The target was cytidine deaminase from Gemmatimonadota.

Target sequence: MRETLLARAREARERAYAPYSRFQVGAALEAQDGTVFLGCNVENASYGLTVCAERVAVGNAVAAGHRSFRRLALSTRAPRPTPPCGACRQVLAEFAPELEIVSEALPVDEAAPREPEGPTTGDRAHRKGTMGGTKGEMGDASPPTRPLRAEWRLDELLPHRFRMERDGEVPEHILGRTDG

Starting minibinder sequence: GISPERRKRIRYVLRMFASELEAFVIIAIQQIRHVRRKVDDPEEREEAIEEILEQFREQVEEAVELYGFFLSQQ

Every structure and binding effect described here was predicted by computation rather than measured.

The predicted consequence of E20D was weakened binding. In the starting design, Glu20 on the binder's first helix lay against target Cys85 and hydrogen-bonded to the backbone of Gly86. Aspartate keeps the charge but is one methylene shorter, so lost reach may have been the cause, although the variant could not be placed reliably on the target. The starting design remained the current lead.

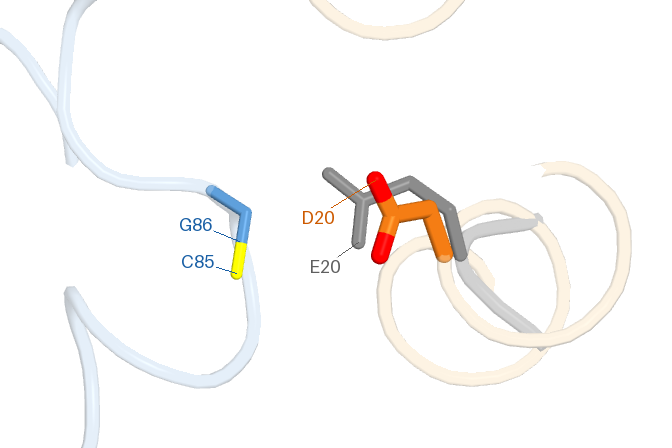
E20D beside target Cys85 and Gly86, with the old side chain in gray, the new one in orange and target residues in blue. The close-ups each come from a single predicted structure, whose polar contacts are dashed; some don't hold up in repeat predictions, and the text doesn't count them.

What Q31Y produced was weaker predicted binding. Binder Gln31, also on the first helix, had donated a hydrogen bond to the backbone of target Pro159. No trustworthy arrangement emerged for the variant, but a rigid, bulky ring would be unlikely to reproduce the amide's geometry.

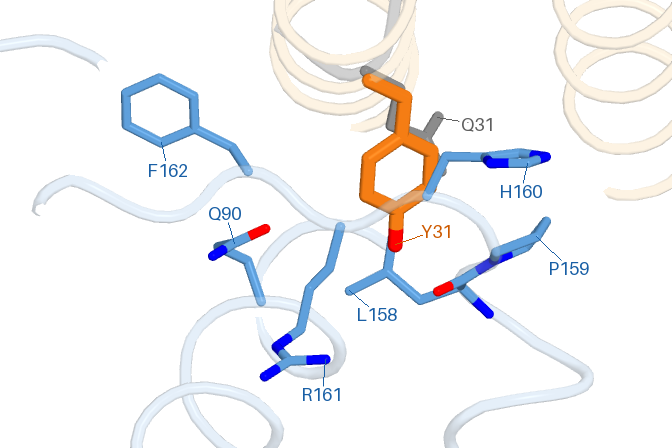
Q31Y laid onto the earlier design's pose, near target Pro159, His160 and Phe162.

With Q55S on the binder, computed affinity roughly matched that of the current lead. Gln55, on the second helix, had rested against target Pro159. Serine kept that contact and hydrogen-bonded to the backbone of target Leu157, while the backbone of binder Gln74 gained a bond to target Arg22. The added bonds brought no clear advantage, and the mutation was not kept.

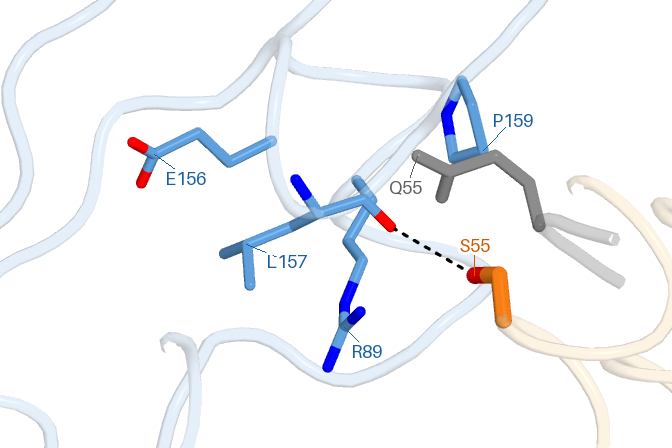
Q55S with target Arg89, Glu156, Leu157 and Pro159.

Applied to this binder, Y12K was predicted to be detrimental to binding. Tyr12, on the first helix, had nestled among target Tyr20, Glu43, Ala45 and Tyr47, hydrogen-bonding to Thr50 and the backbone of Asn44. The lysine variant had no dependable binding mode, suggesting that a flexible, charged chain could not replace the ring and its hydroxyl.

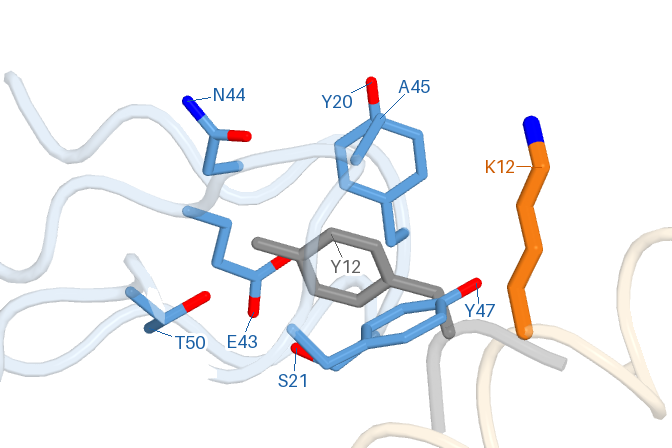
Y12K among target Tyr20, Glu43, Asn44, Tyr47 and Thr50.

In the E62A variant, modelled binding was about as strong as in the current lead. Glu62, on the second helix, had formed a salt bridge with target Arg89, whereas alanine made no consistent contact. The bridge apparently contributed little, as often happens when pairing charges barely repays the cost of shedding water. Glu62 stayed.

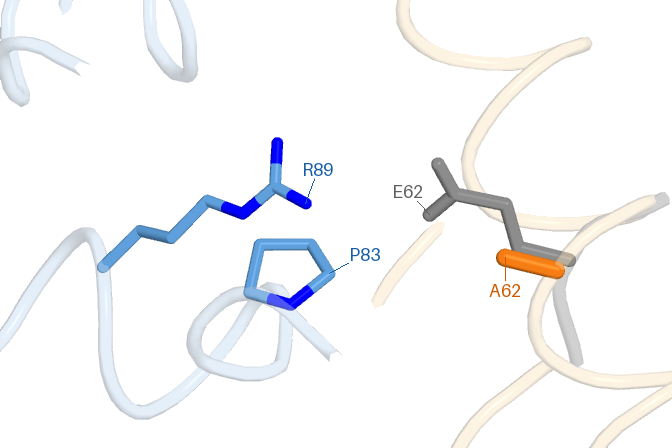
E62A with target Pro83 and Arg89.

R9L had the computed consequence of weakening binding. Arg9, on the first helix, had pressed against target Arg22 despite their shared positive charge. Leucine removed that repulsion, yet the variant could not be positioned with confidence. Arginine's long, polar side chain may have offered something that outweighed the charge penalty, but the contacts did not settle this.

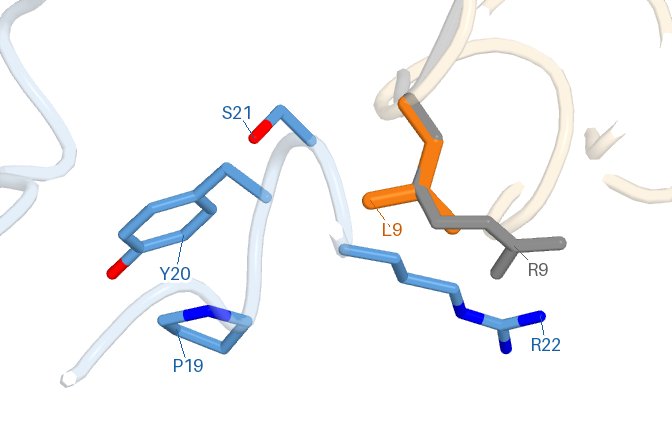
R9L laid onto the earlier design's pose, near target Tyr20, Ser21 and Arg22.

What F70M produced was tighter predicted binding. Near the end of the second helix, both Phe70 and its methionine replacement touched target Phe23, and binder Arg9 gained a contact with target Ser21. Methionine is hydrophobic but flexible, so it may have fitted the target's ring more comfortably. This variant became the current lead.

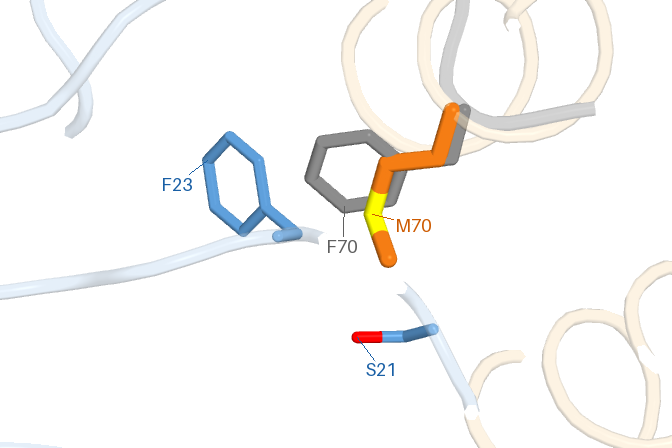
F70M beside target Ser21 and Phe23.

With L66W added to the binder, predicted affinity fell far below that of the current lead. Leu66, on the second helix, had leaned on target Phe23, and tryptophan reached Ala78 and Thr82 as well. Elsewhere, however, binder Glu20 lost its hydrogen bond to target Gly86, binder Val35 left target His160, and binder Gln31 switched its hydrogen bond from the backbone of target Pro159 to that of His160. The large ring seemed to gain local contact by disturbing the wider interface.

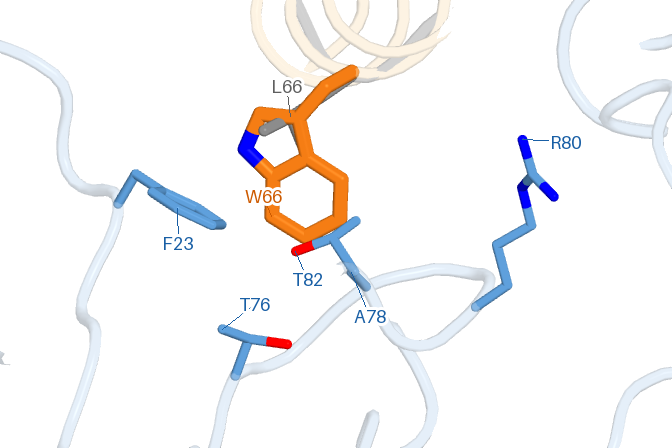
L66W near target Phe23, Ala78 and Thr82, with the old binder laid onto the new pose.

Applied to the current lead, A48K was predicted to harm binding. Alanine and lysine at this second-helix position both contacted target His160, while binder Gln55 lost a contact it had been making with target Leu157. A long, charged side chain may have been harder to accommodate than a methyl group, though the contacts gave no clear explanation.

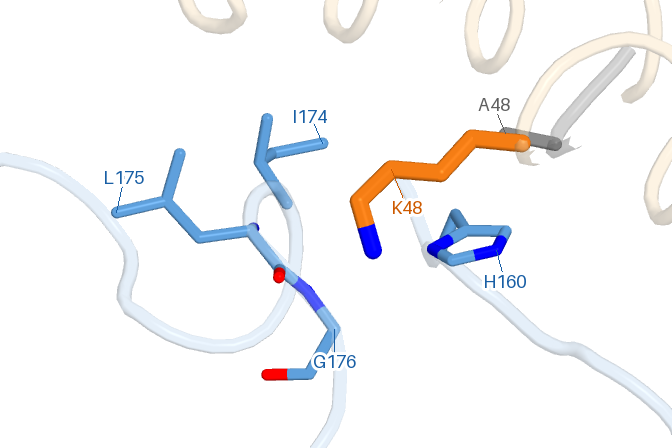
A48K with target His160, Ile174, Leu175 and Gly176.

In the Y12E variant, computed binding was far weaker than in the current lead. Binder Tyr12 had still been touching target Tyr20, Glu43 and Tyr47 and bonding to Asn44 and Thr50, but glutamate yielded no credible placement. It removed the aromatic surface and probably brought a negative charge close to target Glu43.

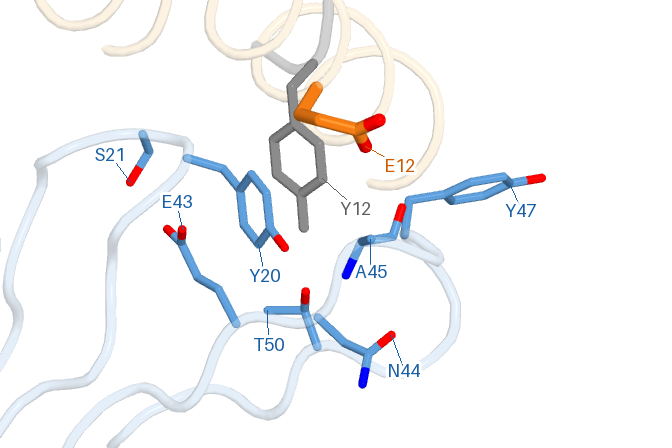
Y12E among target Tyr20, Glu43, Asn44, Tyr47 and Thr50.

The expected consequence of Q31A was weakened binding. Alanine could not make glutamine's hydrogen bond to the backbone of target Pro159 and only grazed His160 and Phe162. Binder Val35 and Ala48 also parted from target His160, and new contacts, including binder Ile27 with target Gln90, did not compensate. Together with Q31Y, this suggested that the glutamine amide helped secure this target loop.

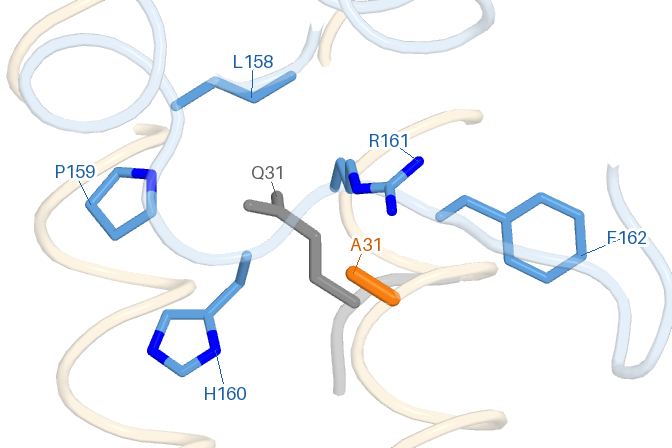
Q31A beside target Pro159, His160 and Phe162.

What Y12I produced in the model was weaker binding. Isoleucine touched target Tyr20 and Ala45 but lacked tyrosine's contact with Tyr47 and its hydrogen bonds to Asn44 and Thr50. The binder shifted, its Arg9 leaving target Ser21 and Arg22 while its Met16 met target Glu43. Hydrophobic character alone was apparently not enough at this position.

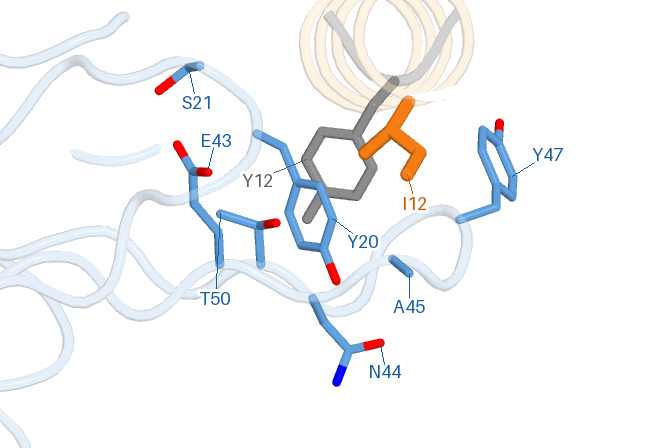
Y12I among target Tyr20, Asn44, Ala45, Tyr47 and Thr50.

With Y12R on the binder, predicted affinity dropped sharply relative to the current lead. Arginine offers a flat end group and hydrogen-bond donors, yet no reliable complex emerged to replace tyrosine's fit against target Tyr20 and Tyr47. Since acidic, basic and aliphatic replacements had all fared worse, the site appeared to prefer a neutral ring with a polar tip.

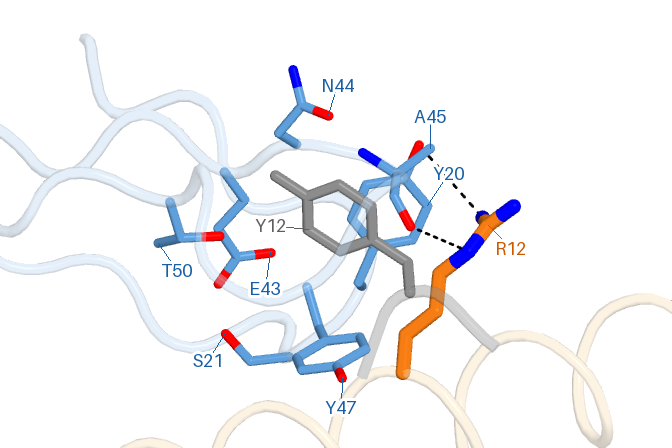
Y12R among target Tyr20, Glu43, Asn44, Tyr47 and Thr50.

Applied to this binder, I52V was predicted to be roughly neutral for binding. Ile52, on the second helix, had sat against target His160, and valine did the same. Both are branched and hydrophobic, so isoleucine's extra carbon seemed dispensable. The current lead was left unchanged.

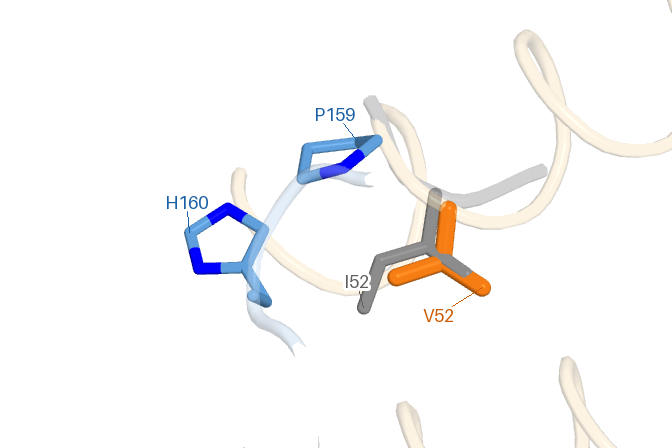
I52V beside target Pro159 and His160.

In the Q55F variant, the modelled hold on the target was weaker than in the current lead. Phenylalanine retained glutamine's contacts with target Leu157 and Pro159 and added Leu158. The contacts alone did not explain the decline, but the earlier tolerance of serine hinted that the ring was too bulky here.

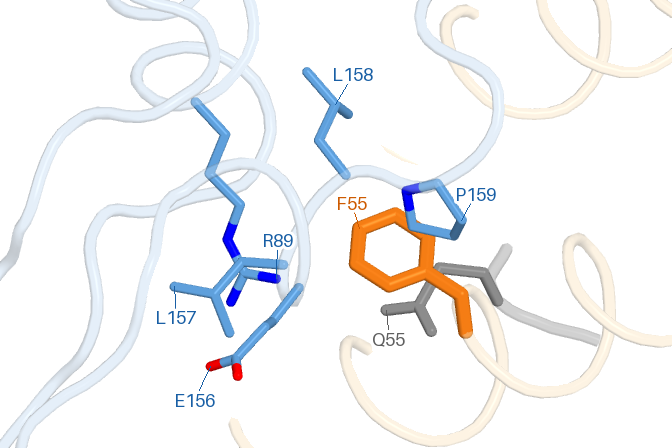
Q55F with target Leu157, Leu158 and Pro159.

The predicted consequence of F24D was strengthened binding. Phe24, on the first helix, had lain against target Gly86. Aspartate only brushed Gly86 and Ala87, and binder Glu20 lost its hydrogen bond to the Gly86 backbone, so the contacts did not account for the gain. A small carboxylate may have suited the backbone amides of this helical part of the target better than a large ring did. The variant, carrying F70M and F24D, became the current lead.

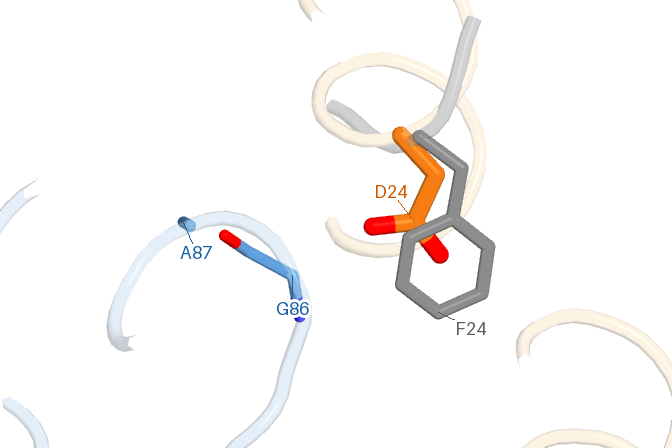
F24D beside target Gly86 and Ala87.

What Q55V produced was tighter computed binding. Valine kept the contact with target Pro159 and gave up the one with Leu157. Binder Glu51 also settled against Pro159, while binder Lys38 lost a salt bridge with target Glu165. A compact hydrophobic side chain plausibly matched the proline ring better than polar glutamine or serine, without phenylalanine's bulk. The mutation was carried into the current lead.

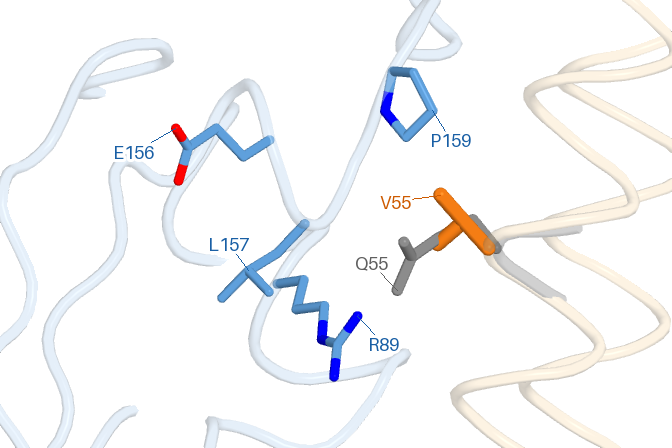
Q55V with target Arg89, Glu156, Leu157 and Pro159.

With F69W on the binder, expected affinity stayed about level with the current lead. Near the end of the second helix, tryptophan met the same target residues as phenylalanine: Phe23, Ala78, Pro79 and Val108. Binder Tyr12 gained contacts with target Ser21 and Glu43, to no evident benefit. Phenylalanine seemed to cover this hydrophobic patch adequately and was retained.

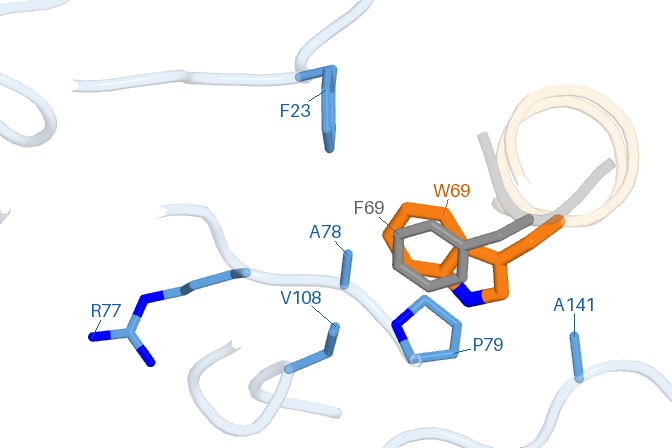
F69W near target Phe23, Ala78, Pro79 and Val108, with the old binder laid onto the new pose.

The best design overall combined F24D, Q55V and F70M. It was predicted to bind far better than the starting design, through a confidently modelled interface in which binder Asp24 hydrogen-bonded to the backbone of target Gly86.

Final sequence: GISPERRKRIRYVLRMFASELEADVIIAIQQIRHVRRKVDDPEEREEAIEEILEVFREQVEEAVELYGFMLSQQ

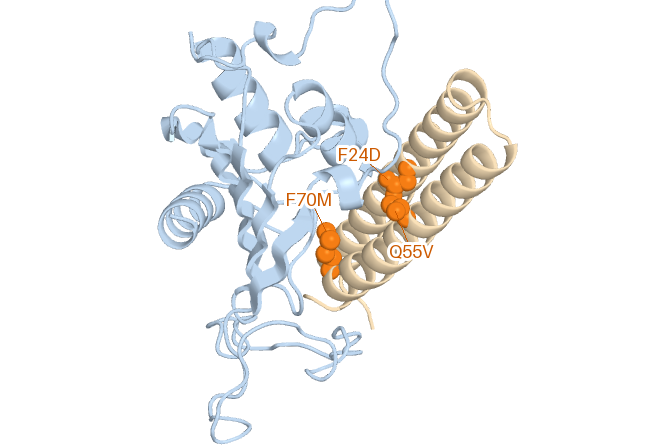
The whole final complex, with the target in pale blue, the binder in pale orange and the side chains changed by F24D, Q55V and F70M as orange spheres.

On the binder's first helix, the predictions favored tyrosine at position 12, lying against target Tyr20 and Tyr47 and bonding to Asn44 and Thr50. They also favored glutamine at 31 for the backbone of target Pro159, glutamate at 20 beside target Cys85, and aspartate at 24 beside target Gly86. Arginine was preferred to leucine at 9, despite the nearby target Arg22.

On the second helix, they favored hydrophobic side chains of fitting size: Leu66 and Met70 against target Phe23, either phenylalanine or tryptophan at 69, and Ala48, isoleucine or valine at 52, and Val55 along target Pro159 and His160. The salt bridge from binder Glu62 appeared optional. The changes to avoid, by these predictions, were replacing binder Tyr12, especially with glutamate or arginine, removing the amide at 31, shortening Glu20, and adding bulk at 48, 55 or, above all, 66.